The target is an AfsR/SARP family transcriptional regulator from Micromonosporaceae.

Target sequence: MRVRVLGSPTILGVPAGQHLRPQALEFLIYLIVQGGTAHQDEVLDNLLPEPPHRLATQRLHTYTYNLRQVFRSVGGSAAYLQLKRHRYTLNRDAFDVDLWTMRDAVTAARSTTEPAARIAALWRIADVYRGPLADHAGYLWLAPHRDTVTPEFVTAILTLAEALADRPAEARSALQAAALHHPEDELFTAALLAIRRQSDGMPGWDCSTDATRTLSHQ

Starting nanobody, numbered sequentially along the chain: QVQLQESGGGLVQAGGSLRLSCAASGRTLSDYLMGWFRQAPGTEREFVAAIRWSSGITYYADSVKGRFTISIDKAKNTVYLQMNSLKPEDTAVYYCAALQLLGSPGSYYYWGQGTQVTVSS

Modelled complex:
Amino acid sequence: MRVRVLGSPTILGVPAGQHLRPQALEFLIYLIVQGGTAHQDEVLDNLLPEPPHRLATQRLHTYTYNLRQVFRSVGGSAAYLQLKRHRYTLNRDAFDVDLWTMRDAVTAARSTTEPAARIAALWRIADVYRGPLADHAGYLWLAPHRDTVTPEFVTAILTLAEALADRPAEARSALQAAALHHPEDELFTAALLAIRRQSDGMPGWDCSTDATRTLSHQ
Amino acid sequence: QVQLQESGGGLVQAGGSLRLSCAASGRTLSDYLMGWFRQAPGTEREFVAAIRWSSGITYYADSVKGRFTISIDKAKNTVYLQMNSLKPEDTAVYYCAALQLLGSPGSYYYWGQGTQVTVSS
């Protein structure tokens, strides 16, 4: 089951006749952002804080039922979302989620010692990121999570551009593509200008440090 | 957790020079992009300069390029901003920042307390 949450939220492959309630989609995205599981009290507090607890619980059951209909409509099962001991849990093996792919790629890039493998992991982060987490969604609980995901993406792209210093056209392409999602980020702009200086009339110049610009040694 | 302490701010005449320092403590900085931001009263905080700790690669805002130089001293765990040809529009509180590349969730920006730079005409 393929779900996109980086950019505008979408469940892929849902038939045109299958109804998905906006609040059921929000519930799925909340579980995804929490790593696939959350206690029922946390779900109610974040998604349904205003109604009395009994009414909020009934609404959450309605959202769960609607999600399970959507899962069946794409060849899945009601077991993809289970409530046990007051905890909602997604069957993570049944889900292909861009955010989880991104975070796995971040872990791989962080732990990998091989340069080519690290660059491949960083490109995978660039490829899955289609915009800010749940872009244009007005979820009340969302802002702290965007504040985590956005820097994670930005720092990954800056790391990629650094690793591509001997390939300035590729580095520029990655920075330009990322800047479309975050046009106000001056670090992307500054990095683009630094790469332009490398290519202007300086044959064979690498990402190596210029001693007049970078380091004083002790 | 990274702790940052700025120093070297003050009052200087237009055309003058000033050197800011930012002492970092608490962690190894090899995974960090270090930098300076500034904020004048009634404005948003703006990027000034950054340096990649491990490689020494530098980045500058257009407004300071050619006038300001960012550098590091790894032995002292310190970042410097050499500010030359200062103009009244450079007047601001200058903040040291540390950005962890590929950092843990929620642990990406650290800020100093700021140091005042005032450029008189």

All structures and binding effects described here were computed, not measured.

Trial 1 combined Thr58Ala, Leu101Met and Pro105Ala in the nanobody, and computed binding went up. In CDR3, Met101 lay against the target's Thr155, as leucine had. Ala58 lost threonine's faint contacts, and Ala105 grazed target Thr148 where proline had grazed Glu152. The pose shifted, letting binder Tyr59 hydrogen-bond to target Glu162 and binder Leu102 rest against target Arg110, although binder Gly103 lost its backbone hydrogen bond to that arginine. The benefit may have come from this resettling rather than any one side chain. All three swaps were carried forward.

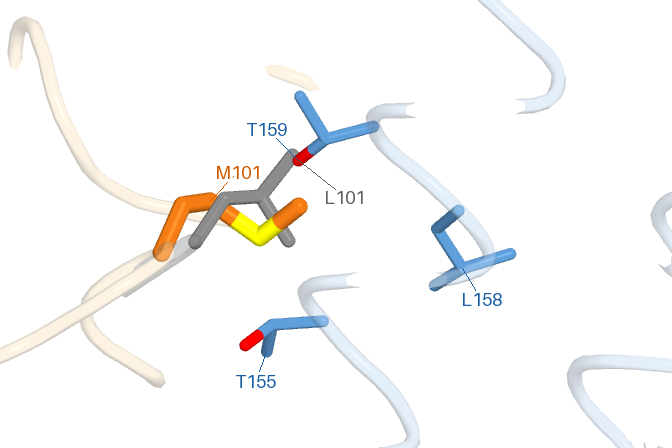
Leu101Met is shown near target Thr155, Leu158 and Thr159, with the old side chain gray, the new one orange and target residues blue. Dashes in these pictures mark polar contacts in a single prediction; only those that persist from model to model count as bonds in the text.

Trial 2 tried Leu33Lys, Tyr59Leu and Ser107Thr, and the modelled interaction became much weaker, with no reliable pose. Leu33 had covered the target's Leu187, and Ser107 had touched its Pro151. Tyr59, in CDR2, had spread over target Leu158, Ala190 and Ala191. Putting a charge beside a leucine and removing a broad ring could both have disturbed this nonpolar surface.

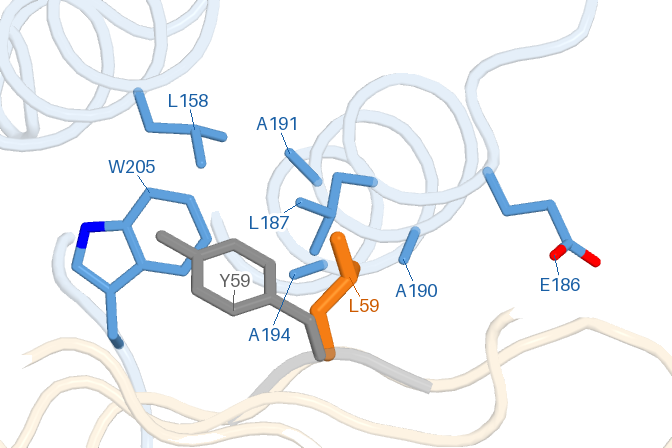
Tyr59Leu is overlaid on the earlier pose, near target Leu158, Leu187, Ala190 and Ala191.

In trial 3, Ser55Asn, Gly106Glu and Tyr108Asp gave a large predicted loss. Asn55 only brushed the target's Glu162, and neither new acid found a steady partner. The binder shifted, regaining some CDR3 contacts but losing Ile57 against target Trp205, Met101 against target Thr155, and Tyr59's hydrogen bond. Gly106 had been close to the target's Glu152, so added negative charge may have been unwelcome there.

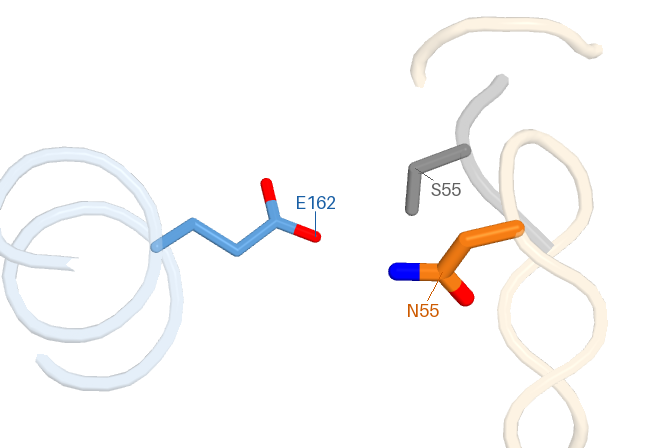
Ser55Asn is shown beside target Glu162.

Trial 4 introduced Leu33Ile, Gly56Tyr and Tyr59Gly, and computed binding fell sharply. Glycine kept none of Tyr59's contacts, and Ile33 left the target's Leu187 to graze Leu158. Tyr56 reached target Thr212 and Leu215, but in the altered pose binder Phe47, Arg52 and Met101 each lost packing. A new contact at the edge apparently could not make up for a hollowed center.

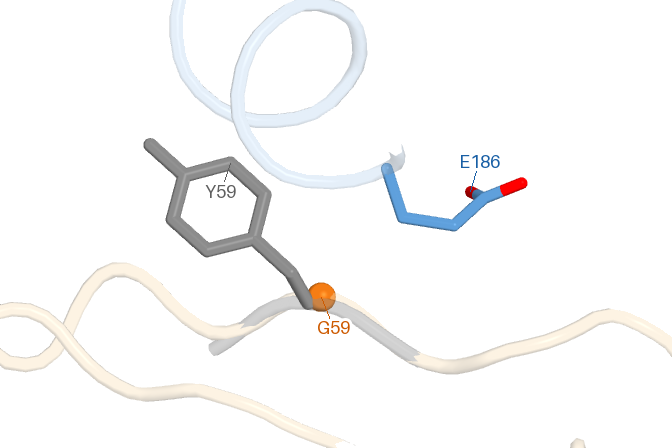
Tyr59Gly is shown near target Glu186, with the old binder overlaid on the new pose.

Trial 5 made Asp31Trp, Tyr59Phe and Gly106Ser. The predicted loss was large, and the complex could not be modelled with confidence. Asp31 had made no lasting contact, and Gly106 had only skimmed target Thr148 and Glu152. Phenylalanine kept the ring at 59 but lacked the hydroxyl that could bond to target Glu162. Without a dependable pose, that cost could not be separated from the bulk added at 31.

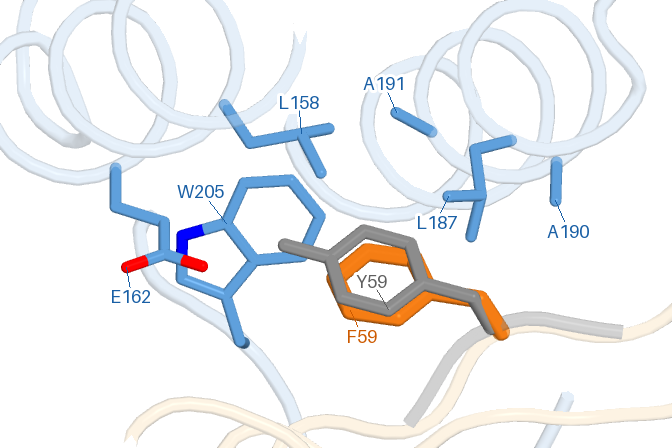
Tyr59Phe is overlaid on the earlier pose, among target Leu158, Glu162, Ala190 and Ala191.

With Gly56Arg, Tyr59Phe and Leu99Asp, trial 6 made the modelled interaction far weaker, again leaving the pose uncertain. Leu99 had sat against the target's Thr155, where a charged aspartate would be costly to shield from water. Arginine also put a long side chain at 56, where glycine had scarcely reached the target. Either could have contributed, as could the missing hydroxyl at 59.

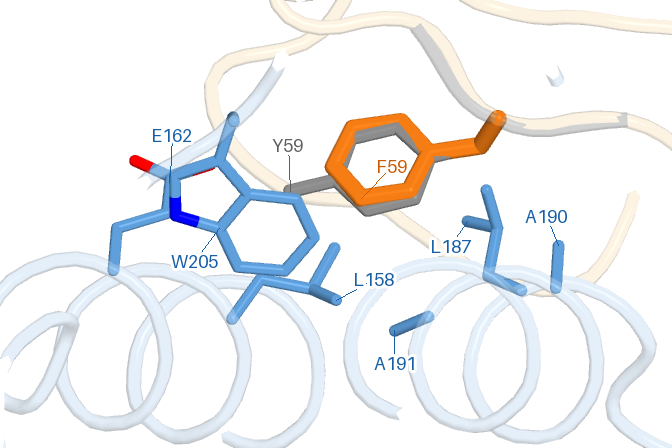
Tyr59Phe is placed on the earlier pose, near target Glu162, Leu187 and Trp205.

Trial 7 changed CDR3 with Ser104Tyr, Gly106Tyr and Ser107Arg, and computed binding stayed about the same. Tyr104 leaned on the target's Arg110 and Tyr106 on its Arg103 and Thr148, where the smaller residues had made only glancing contact. Arg107, however, gave up serine's contact with target Pro151, and binder Leu102 lost its packing against Arg110. This stretch seemed to tolerate bulk without profiting from it, and the swaps were not kept.

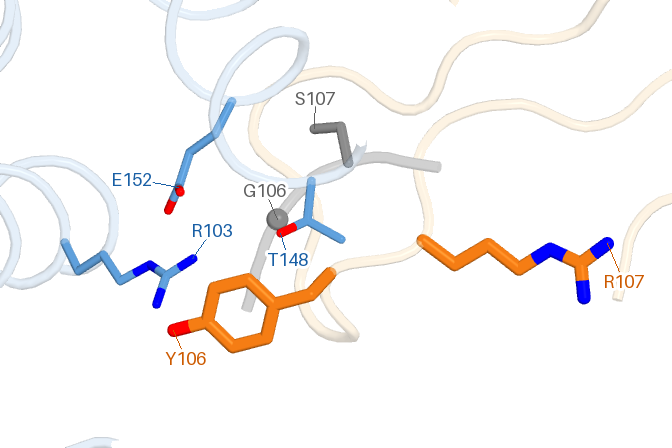
Ser107Arg and Gly106Tyr are shown near target Arg103, Thr148 and Glu152, with the old binder overlaid on the new pose.

A large predicted loss followed Ala50Gly, Ser55Asp and Ala105Asn in trial 8, and no trustworthy pose emerged. The original residues had only fleeting contacts, with target Leu187, Cys207 and Thr148 respectively, so these explained little. Repulsion between Asp55 and the nearby target Glu162 was one possibility.

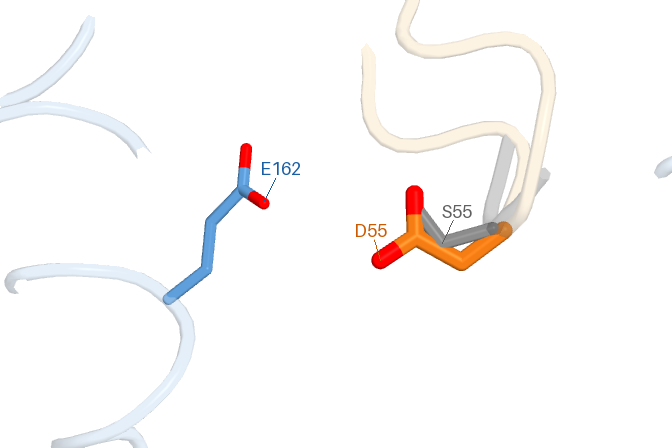
Ser55Asp is overlaid on the earlier pose beside target Glu162.

Trial 9 brought together Gly56Tyr, Tyr59Val and Leu102Ile. Computed binding went far down, with no convincing placement of the binder. Leu102 had nestled among the target's Arg110, Leu122, Ala156 and Thr159, while its backbone hydrogen-bonded to Arg110 and Thr155. Isoleucine branches closer to the backbone and may have fitted this pocket less well, while valine was probably too short to replace the ring at 59.

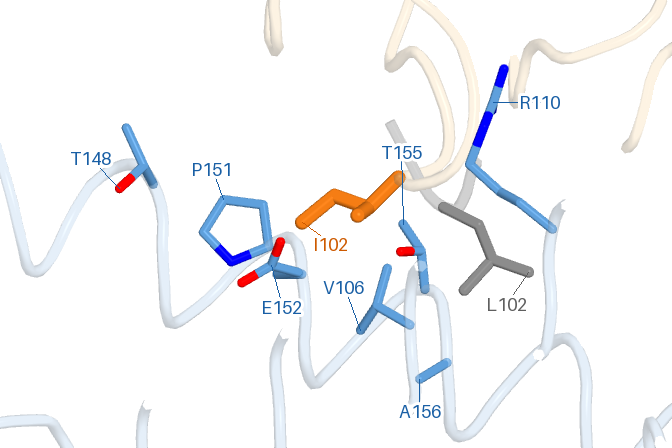
Leu102Ile is overlaid on the earlier pose, near target Arg110, Thr155 and Ala156.

In trial 10, Ile57Trp, Leu102Ile and Tyr109Arg greatly weakened the modelled interaction. Ile57 had packed against the target's Glu162 and Trp205, whereas tryptophan found no stable contact. Ile102 stayed in the pocket but lacked leucine's backbone hydrogen bonds. Arg109 formed a salt bridge with target Asp185, yet the shifted binder lost Leu33's packing and Tyr59's hydrogen bond. The new charge pair seemingly did not compensate for the poorer fit.

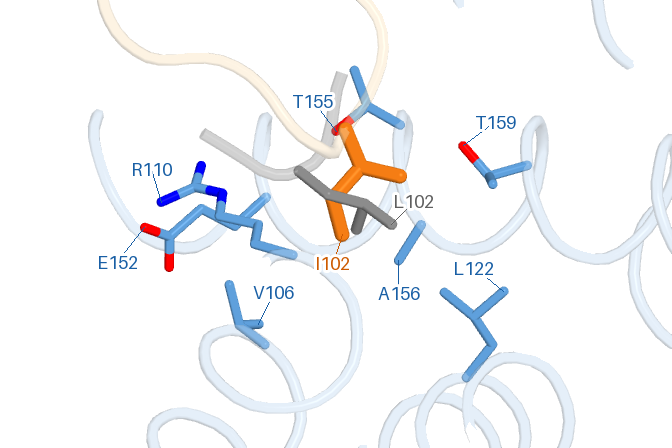
Leu102Ile is shown among target Val106, Leu122, Thr155, Ala156 and Thr159.

Trial 11 combined Arg52Tyr, Tyr59Phe and Gly106Ser, and computed binding rose sharply. Arg52 had formed a salt bridge with the target's Glu162. Tyr52 instead packed against target Leu158, Glu162 and Trp205 and hydrogen-bonded to the backbone of Leu158. Phe59 covered target Leu187, Ala190, Ala191 and Trp205, while Ser106 had no steady contact. In the adjusted pose, binder Ser55 supplied a hydrogen bond to Glu162, and binder Ile57 reached target Gly204.

The swaps at 59 and 106 had also appeared in trial 5, with Asp31Trp and with Arg52 still present. This suggested that Phe59 worked in partnership with Tyr52, although Trp31 might instead have masked a benefit. The variant became the best design so far.

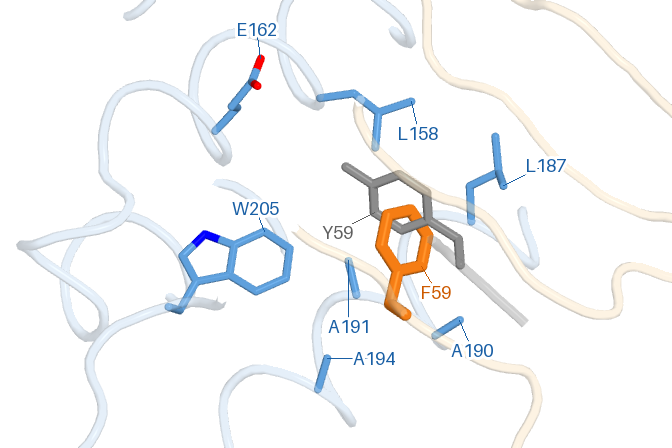
Tyr59Phe is shown among target Leu187, Ala190, Ala191 and Trp205.

Trial 12 restored starting residues with Tyr52Arg, Phe59Tyr and Met101Leu. The result was a large predicted loss and an unresolved pose. It removed the pair of rings that had shared the target's Trp205, along with a methionine that by then touched both Thr155 and Leu158 on the target. The loss was consistent with this nonpolar packing being worth more than the former polar bonds to Glu162.

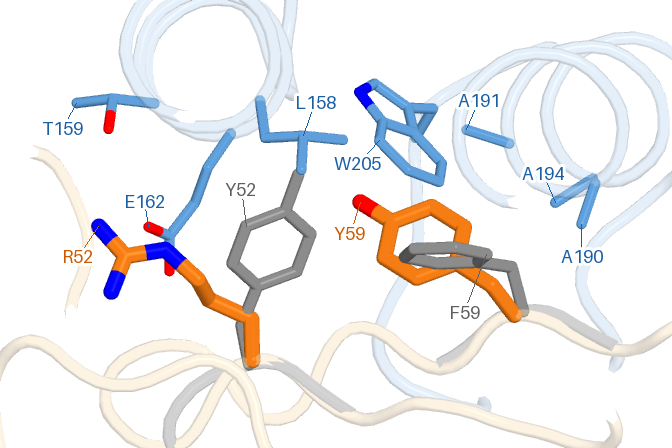
Phe59Tyr and Tyr52Arg are overlaid on the earlier pose, near target Leu158, Glu162 and Trp205.

Trial 13 tried Tyr52Val, Ser54His and Tyr108Trp, and the modelled interaction grew much weaker. Val52 merely brushed the target's Glu162, losing tyrosine's packing and hydrogen bond, and His54 engaged that glutamate no better than serine had. Trp108 lay on target Leu187 instead of Pro151, while binder Phe59 lost its contact with Leu187. Nonpolar character alone appeared insufficient at 52 without the reach of a ring.

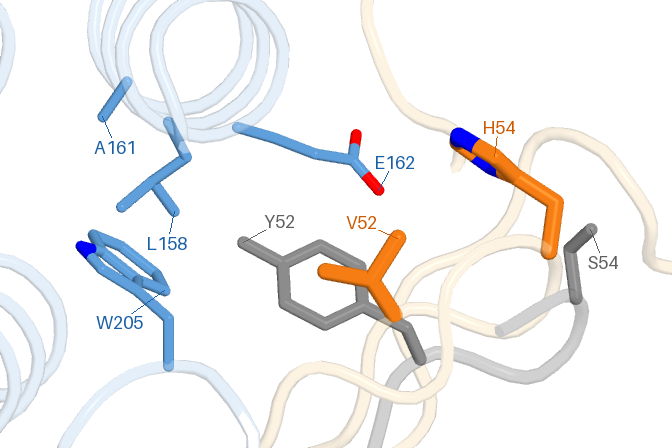
Tyr52Val and Ser54His are shown near target Leu158, Ala161, Glu162 and Trp205.

After Tyr52Glu, Ser55Asp and Leu102Met in trial 14, computed binding dropped steeply and the pose was in doubt. Tyr52 and Ser55 had both contacted the target's Glu162, so replacing them with acids probably crowded negative charges together. Methionine's fit in the Leu102 pocket could not be judged separately.

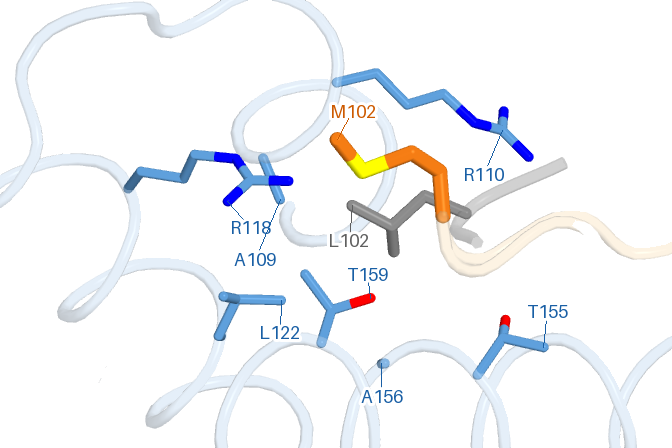
Leu102Met is overlaid on the earlier pose, among target Ala109, Leu122, Ala156 and Thr159.

Trial 15 made Phe59Pro, Leu102Ile and Tyr108Phe, for a large predicted loss. Pro59 touched the target's Ala194 and Ile195 rather than the patch phenylalanine had covered, and binder Tyr52 came away from target Trp205. Ile102 again occupied the pocket without the backbone hydrogen bonds. Phe108 still rested on target Pro151, so the other swaps were the likelier causes.

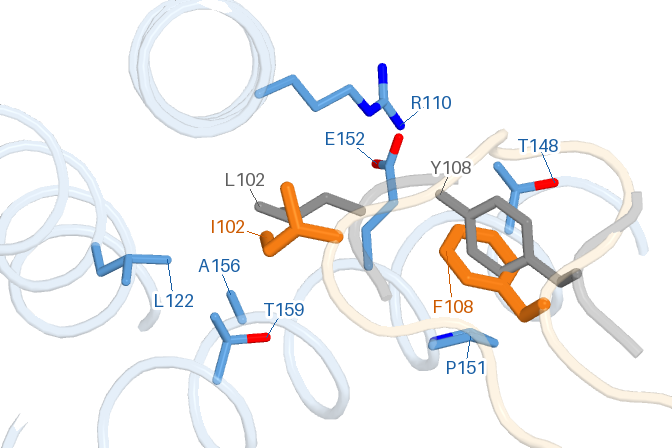
Leu102Ile and Tyr108Phe are shown near target Arg110, Leu122, Pro151 and Thr159.

Trial 16 introduced Tyr52Met, Leu102Tyr and Tyr108Phe, and the modelled interaction was far weaker, with no credible pose. Methionine could not reproduce Tyr52's side-chain hydrogen bond to target Leu158, and tyrosine may have overfilled the pocket at 102. Phe108 at least retained the ring that had lain on target Pro151.

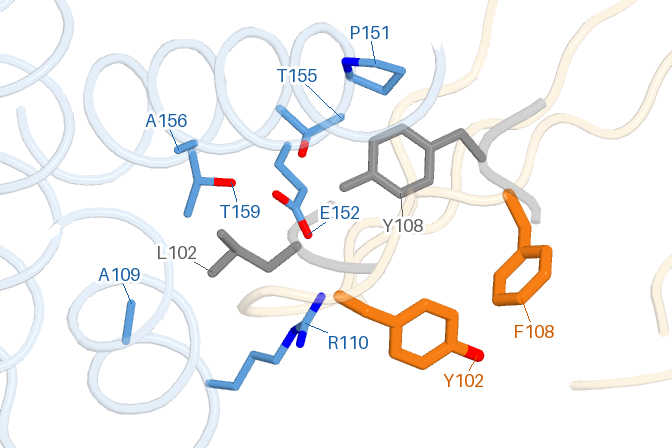
Leu102Tyr and Tyr108Phe are overlaid on the earlier pose, near target Arg110, Pro151 and Ala156.

The best design overall came from trial 11 and carried Arg52Tyr, Thr58Ala, Tyr59Phe, Leu101Met, Pro105Ala and Gly106Ser. Its interface was modelled with confidence, and its predicted binding was far stronger than that of the starting nanobody.

Final sequence: QVQLQESGGGLVQAGGSLRLSCAASGRTLSDYLMGWFRQAPGTEREFVAAIYWSSGIAFYADSVKGRFTISIDKAKNTVYLQMNSLKPEDTAVYYCAALQMLGSASSYYYWGQGTQVTVSS

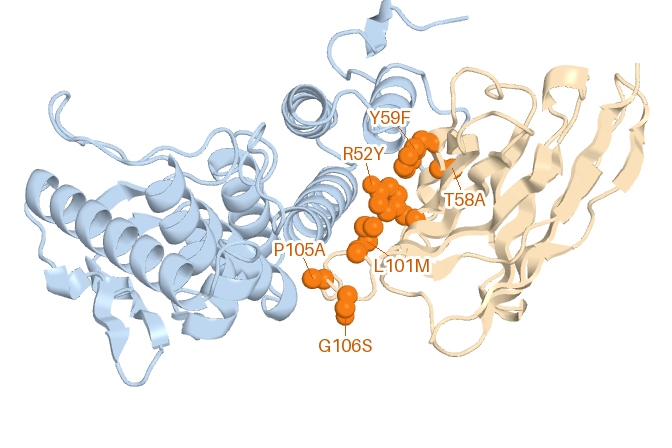
The final complex is shown with the target pale blue, the binder pale orange and side chains that differ from the start as orange spheres.

Because swaps always came in groups, preferences at single positions remained inferences. The predictions favored aromatic cover of the target's Leu158, Leu187, Ala190, Ala191 and Trp205, supplied by binder Tyr52 and Phe59 with support from Phe47 and Ile57. Beside target Glu162, they favored a small neutral hydrogen-bond donor, Ser55. In CDR3 they favored nonpolar Leu99 and Met101 against target Thr155, a ring at 108 on target Pro151, and Leu102 in the pocket lined by target Ala109, Leu122, Ala156 and Thr159, with its backbone bonded to Arg110 and Thr155. They argued against nonaromatic residues at 52 or 59, replacing Leu102, putting charges on the nonpolar contacts, and placing acids near the target's Glu152 or Glu162.